An antibody Fv against a Streptomyces Bro-N domain protein

The binder covered a largely helical surface of a Bro-N domain-containing protein from Streptomyces. The antibody's heavy chain (HC) lay along a helix near the target's C-terminus, while its light chain (LC) reached across the preceding helix and the loop between them. Every structure and binding outcome described here was computed rather than measured.

Target sequence: MSSRPAPASQGRWPGRHRRATITVFYRSAPLRVRVDNGQVLWFVRDLGPAIGFRRPLTPGRAVPQILLTTTELWSAMTTAGFRPPCEFVAWAQDLPGRLA

Starting Fv sequences: VH: QVQLQQSDAELVKPGASVKISCKASGYDFTLYSMHWAKQKPEQGLEWIGYIFPYNGITKYNEKFKGKATLTADKSSSTAYMQLNSLTSEDSAVYFCKRRDSRHWGQGTTLTVSS VL: DIQMTQSPASLSVSVGETVTITCRASENVGKYVAWYQQKQGKSPQLLVYAAYFRADGVPSRFSGSGSGTQYSLKINSLQSEDFGSYYCQHDKFYPYTFGGGTRLEIK

Folding the sequences together gives this model.
């Protein structure tokens, strides 16, 4: 169900279910996501090119890959004073159903 | 610019069925789920369900299972809601809306009259 | 089902006053909350999405806040065009229920 987390896996599958990173496109911009227990995890670095949400960089240091759930992403944007496009928010919130 | 154009008002007898359409334009119809809501004059808004035109997945408010059937035609960018076994309790304005809720259809008034 | 308890059900106020409308969700909805304004005979219009973000074209006197189970819409310095009905809705888990509405009237 795209709107509820799945129960914990009961897998007896050898090697377990793999949580692959997939690329989806918002308009023409690639965004990496991981689906975990019915939640989409966003690779936040990709949101800069896609919608202008850029995090401050420390000069001379690699920026860590930050994975956020959709709810955590909205909280981070709110804290940063960033207003994502309404269309992006709707597209993002529909993404679990799109991936099902 | 995005538009959701709904079919015209319907006046029908109890026991009949109707099919309300919602034609989308100005965006890729498959990018967002299409939602339906019911509004009676004094009872506020009720969410009926959605269809995701990308893959045809539907979800329904349990209250409307058996009453409403949601379909979509990708080739015409049109979502449909069929309402069955109509009674006076089904008299309402019905809206389609895109998931982002920025875009609502204009509403379709259904009157079920004996 | 998640219930959205919206209060007050109606409110009579004067132009220039500040209004707060609240919605309490029966369980955590994680900022998956929208607020709508509806004028008589019209479709609802989005004011706030994802609990906090004003839709394009919505005046800055409208603001959304909240987290978890408690969400609010605030209207500062109310204008004559703000009278009408207001609804919250969550879209975290289906059914995506609406609040019962708030009718905002001129005193």

Numbering is sequential along each chain. Residues marked HC or LC belong to the binder, and all others to the target. The HC side of the site ran from Cys86 to Arg98, mixing charged residues with nonpolar ones, and the LC side included Thr71, Trp74, Thr78 and Arg83. Each variant was made from, and compared with, the best design so far, called the parent.

With LC Phe93Tyr and LC Tyr96His, the complex was predicted to form about as readily as the parent's. LC Phe93 in CDR-L3 had rested against Arg4, near the target's N-terminus, whereas the tyrosine found no steady partner. Neither residue at LC 96 held a contact. The Arg4 contact therefore seemed dispensable, and the parent was retained.

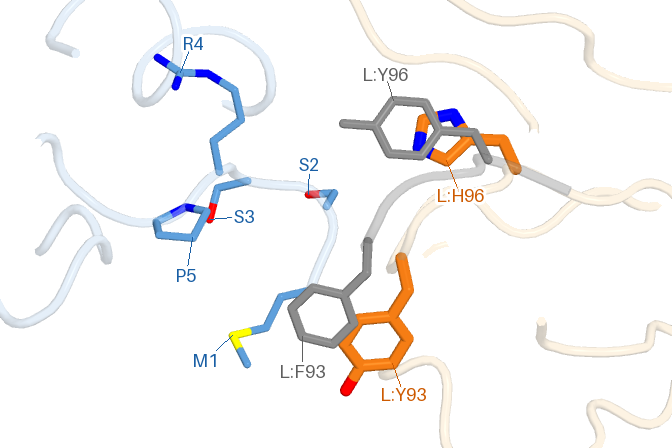
LC Phe93Tyr and LC Tyr96His near target Met1 to Pro5, with old side chains gray, new ones orange and target residues blue. Throughout, dashed lines are the polar contacts of just the one model drawn; the text follows the consensus of the predictions, so the two can differ.

Our model suggested that HC Tyr54Ser with HC Arg99Gln greatly hindered recognition. In the parent, HC Tyr54 in CDR-H2 lay against Arg98, and HC Arg99 in CDR-H3 lay across Ala90, Gln93 and Asp94, forming a salt bridge with the last. The variant could not be placed reliably on the target and was discarded. Loss of the ring, the charge or both could have been responsible.

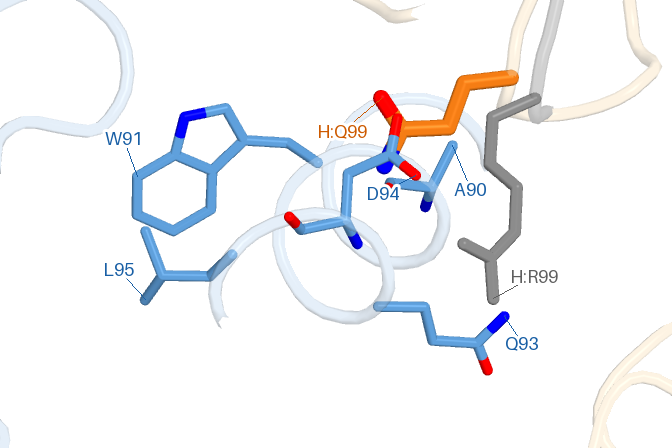
HC Arg99Gln laid onto the parent's pose, beside target Ala90, Trp91, Gln93, Asp94 and Leu95.

HC Leu31Asp with HC Phe52Leu was predicted to be highly beneficial for binding. The CDR-H1 leucine had only grazed Trp91, Asp94 and Arg98, but the aspartate formed a salt bridge with Arg98. In CDR-H2, the smaller HC Leu52 kept the phenylalanine's contacts with Gly97 and Arg98 and gave up that with Asp94. Elsewhere, LC Tyr32 gained contacts with Thr71 and Trp74, while HC Asp100 and LC Ala50 lost packing. Charge complementarity was a plausible reason for the gain, although neither edit was tried alone. This variant became the parent.

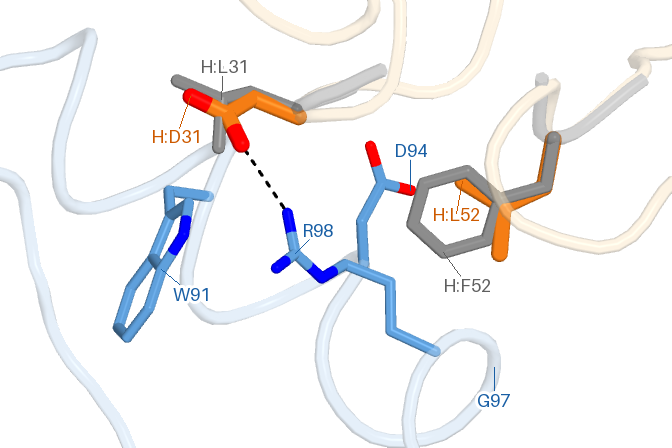
HC Leu31Asp and HC Phe52Leu with target Trp91, Asp94, Gly97 and Arg98.

With HC Ser33Arg and LC Tyr52Gly, computed binding came out far weaker. HC Ser33 in CDR-H1 had hydrogen-bonded to Asp94 through both backbone and hydroxyl. Arginine offered a salt bridge instead, but the pose shifted, and HC Tyr32 lost its hold on Glu87 and Trp91. In CDR-L2, glycine removed a slight contact with Thr78. The long arginine may have been too bulky for its site, though the glycine could also have contributed. Neither edit was kept.

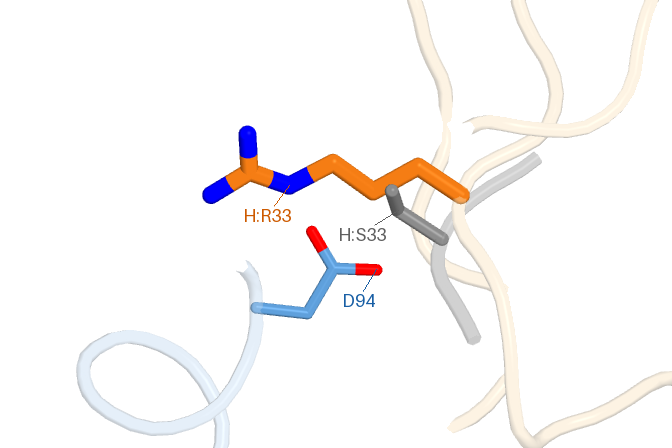
HC Ser33Arg beside target Asp94.

Given LC Arg54Leu, the binder was expected to bind much as before. The CDR-L2 arginine had only brushed Arg83, and the leucine hydrogen-bonded to it through its backbone, which requires no particular side chain. The parent stayed.

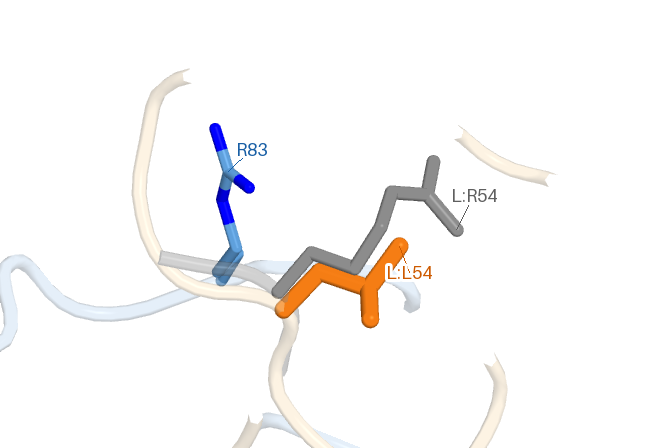
LC Arg54Leu beside target Arg83.

After LC Tyr52Phe and LC Asp91Glu, the complex was predicted to form less readily. The phenylalanine settled against Thr78 more fully than the tyrosine had, and the longer acid in CDR-L3 remained in marginal contact with Gln93. These contacts did not explain the decline, and the variant was set aside.

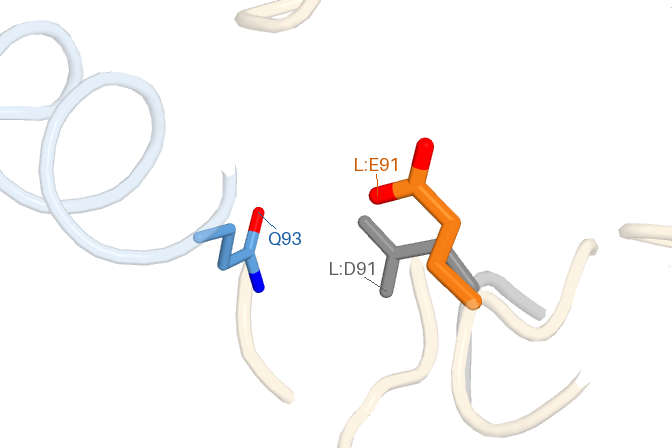
LC Asp91Glu beside target Gln93.

The model suggested that HC Arg99Ser with LC Arg54Lys severely hindered recognition. No dependable pose emerged, and the parent was retained. Lysine conserved the charge of a residue that scarcely met Arg83, whereas serine lacked both the reach to cover Ala90 and Gln93 and the charge to pair with Asp94. The HC edit was thus the likelier cause.

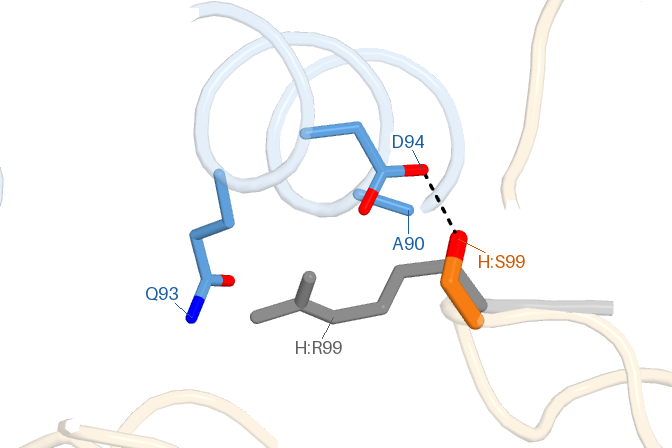
HC Arg99Ser with target Ala90, Gln93 and Asp94.

HC Ser101Ile was predicted to benefit binding. Neither side chain at this CDR-H3 position made steady contact with the target, but the pose shifted. HC Arg98 gained a salt bridge with the target's Glu87, and HC Asp100 no longer sat close to that like charge. LC Gly30 and LC Lys31 engaged Thr71 in place of LC Tyr32, while HC Arg102 left Cys86. The branched isoleucine probably acted indirectly, by altering how the loop sat. It was carried forward.

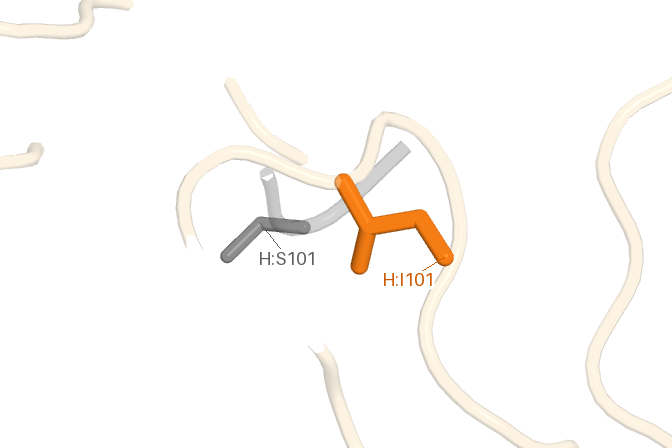
HC Ser101Ile, with no target residue near enough to be drawn.

With LC Arg54Leu, now made in this new parent, computed binding came out weaker. Arginine and leucine both made the backbone hydrogen bond to Arg83, so the contacts offered no explanation. An edit that was neutral in one background was unfavorable in another, and the arginine stayed.

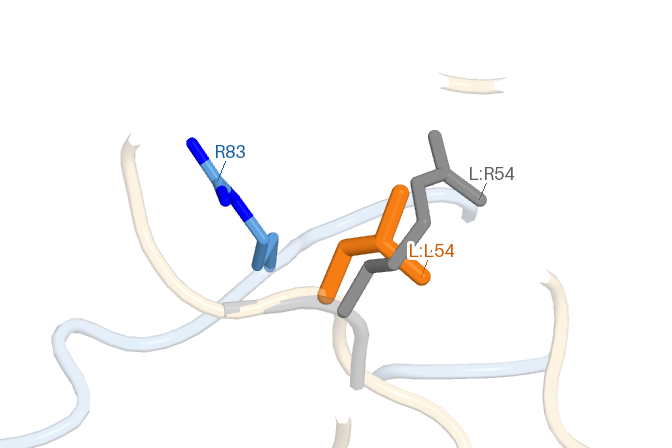
LC Arg54Leu in the new parent, beside target Arg83.

Given LC Tyr32Arg and LC Asp91Tyr, the binder was expected to bind far worse. The CDR-L1 tyrosine had lain against Thr70 and Gln93, and LC Asp91 had hydrogen-bonded to Gln93. The arginine bonded to Thr71 instead, and the new tyrosine hardly reached Gln93. LC Gly30 and LC Lys31 also lost Thr71, and LC Tyr49 lost Pro85. The new bond apparently could not offset this wider loosening, and both edits were dropped.

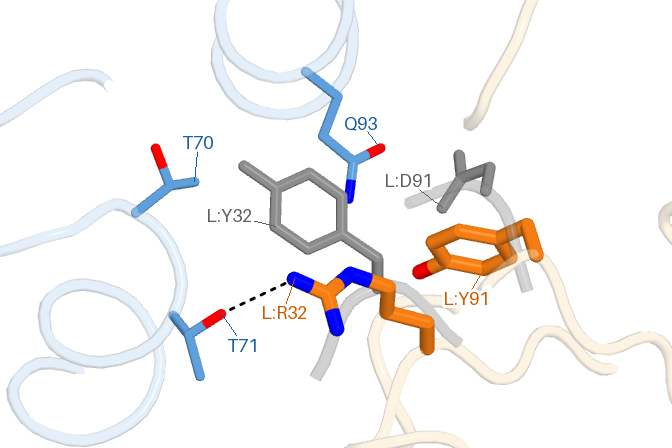
LC Tyr32Arg and LC Asp91Tyr with target Thr70, Thr71 and Gln93.

After LC Gly30Pro, the complex was predicted to form about as readily. The backbone hydrogen bond from this CDR-L1 position to Thr71 survived, although LC Tyr32 slipped off Thr70. The loop appeared to tolerate a rigid residue without profiting from it, and the parent stood.

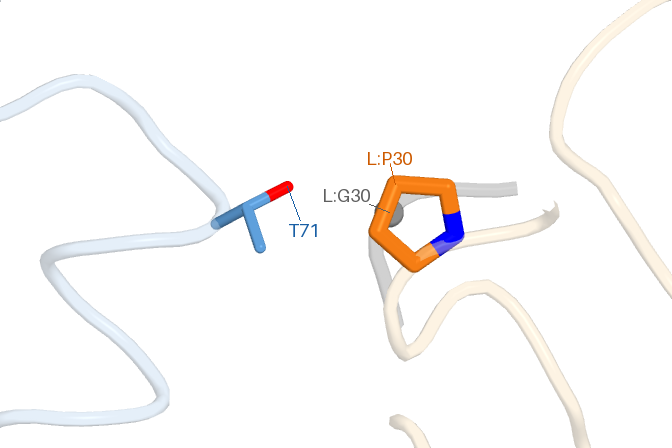
LC Gly30Pro beside target Thr71.

Our model suggested that HC Tyr32Asn with LC Asp91Thr strongly hindered recognition. HC Tyr32 in CDR-H1 had covered Ala90 and Trp91 while hydrogen-bonding to the Glu87 backbone. The short asparagine only skimmed this patch, and the threonine lost the bond to Gln93. The pose moved, taking HC Arg99 out of its packing with Ala90 and Asp94, and HC Asp31 away from Trp91. Either edit could have started this, and neither was kept.

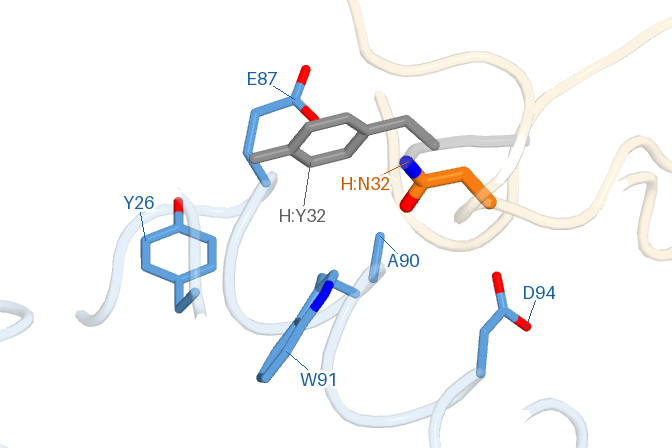
HC Tyr32Asn with target Tyr26, Glu87, Ala90, Trp91 and Asp94.

HC Tyr32Ile alone was predicted to be highly detrimental to binding. Isoleucine touched Glu87 and Ala90 but neither covered Trp91 nor bonded to the Glu87 backbone. HC Asp31 again lost Trp91, and HC Asp100 returned close to Glu87, despite some new CDR-H3 contacts. Hydrophobicity alone seemed insufficient where tyrosine supplied both a broad ring and a hydroxyl. The parent was retained.

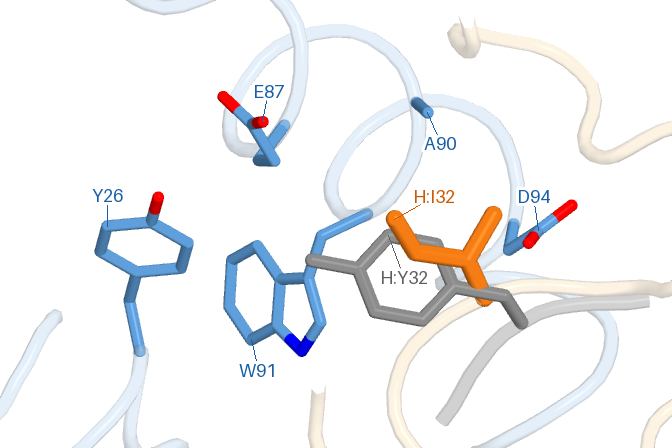
HC Tyr32Ile with target Tyr26, Glu87, Ala90, Trp91 and Asp94.

With HC Arg99Gln alone, computed binding came out far weaker. Glutamine is polar but shorter and uncharged, and could not replace the salt bridge to Asp94. As with every earlier replacement of this arginine, no reliable pose was found, and here no second edit shared the responsibility. The arginine remained.

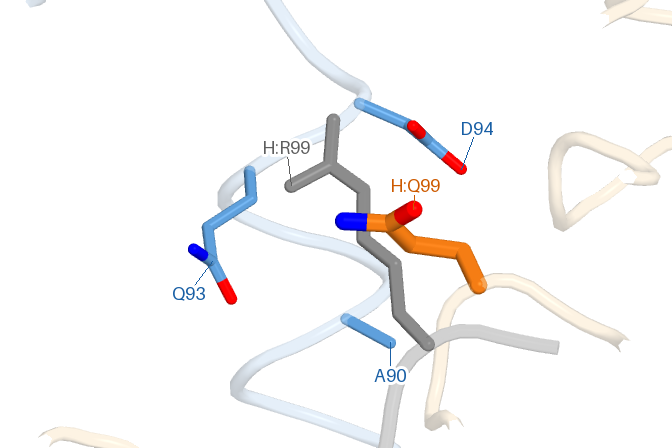
HC Arg99Gln with target Ala90, Gln93 and Asp94.

Given LC Gly30Asn, the binder was expected to bind about as well. The backbone bond to Thr71 faded to a slight touch, and neighboring LC residues lost packing with Thr70, Thr71 and Trp74. As with proline, the position seemed permissive, and the parent was unchanged.

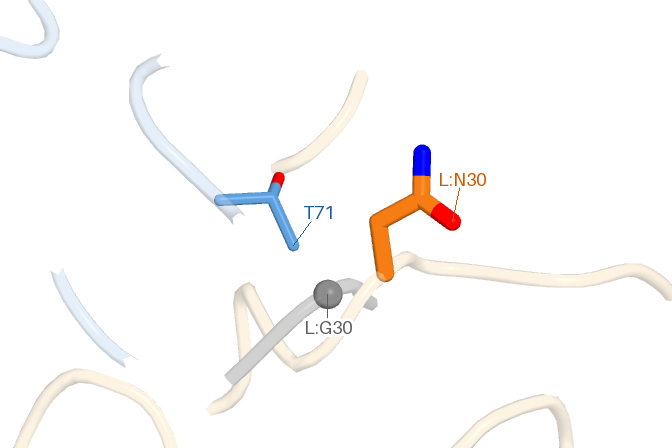
LC Gly30Asn beside target Thr71.

After LC Lys31Arg and LC Tyr52Thr, the complex was predicted to form more readily. The CDR-L1 lysine had met only Thr71, whereas arginine extended across Thr71, Trp74 and Ser75, as suits its broad, flat guanidinium group. The threonine kept the packing against Thr78 and added a hydrogen bond to it. LC Phe53 also reached Thr78, although LC Asp91 lost its bond to Gln93. Either edit or both could have supplied the gain, and the pair was carried forward.

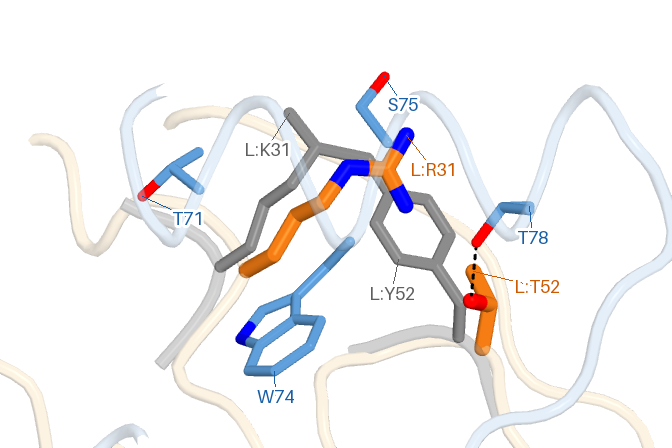
LC Lys31Arg and LC Tyr52Thr with target Thr71, Trp74, Ser75 and Thr78.

The model suggested that HC Asp100Trp with LC Val29Ser greatly hindered recognition. The CDR-H3 tryptophan packed against Val89 and Ala90, which the aspartate had only grazed, and neither residue at LC 29 held a target contact. However, LC Gly30 lost Thr71 and LC Arg31 lost Thr71 and Trp74, with LC Tyr32 taking up those partners. The bulky indole or the loss of a valine supporting CDR-L1 may have displaced that loop. The variant was not kept.

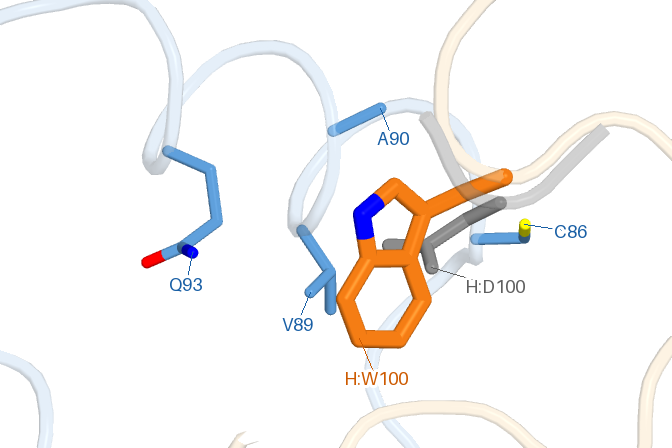
HC Asp100Trp with target Cys86, Val89, Ala90 and Gln93.

The best design overall carried HC Leu31Asp, HC Phe52Leu, HC Ser101Ile, LC Lys31Arg and LC Tyr52Thr. It had a confidently modelled interface and was predicted to bind far better than the starting Fv.

Final Fv sequences: VH: QVQLQQSDAELVKPGASVKISCKASGYDFTDYSMHWAKQKPEQGLEWIGYILPYNGITKYNEKFKGKATLTADKSSSTAYMQLNSLTSEDSAVYFCKRRDIRHWGQGTTLTVSS VL: DIQMTQSPASLSVSVGETVTITCRASENVGRYVAWYQQKQGKSPQLLVYAATFRADGVPSRFSGSGSGTQYSLKINSLQSEDFGSYYCQHDKFYPYTFGGGTRLEIK

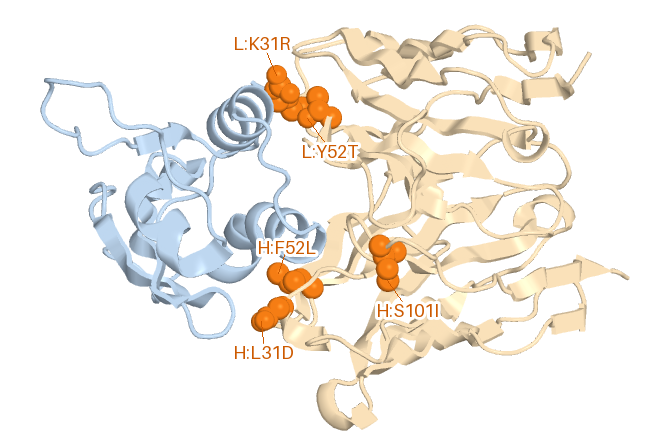
The final complex, with the target pale blue, the binder pale orange and side chains that differ from the start as orange spheres.

On the C-terminal helix, the predictions favored arginine at HC 99 to pair with Asp94, and tyrosine at HC 32 to cover Ala90 and Trp91 and bond to the Glu87 backbone. These had the clearest support, since replacing either alone was very costly. Around them, the preferred designs had a small serine at HC 33 against Asp94, and aspartate at HC 31 with leucine at HC 52 near Arg98, although the final model showed that aspartate bonding through its backbone instead of forming a salt bridge. Isoleucine at HC 101 helped without a steady contact of its own.

Across the Thr71 to Thr78 helix, the predictions favored arginine at LC 31 together with threonine at LC 52. The adjoining loop was held by LC Tyr49, LC Phe53, the backbone of LC Arg54 and a salt bridge from LC Asp56 to Arg83, while LC 30, 93 and 96 tolerated the changes tried. The predictions argued against bulky residues at HC 33 or HC 100 and against replacing LC Tyr32 or LC Asp91, though these were tested only in paired edits. A new local contact was generally a poor trade when the neighboring loops lost theirs.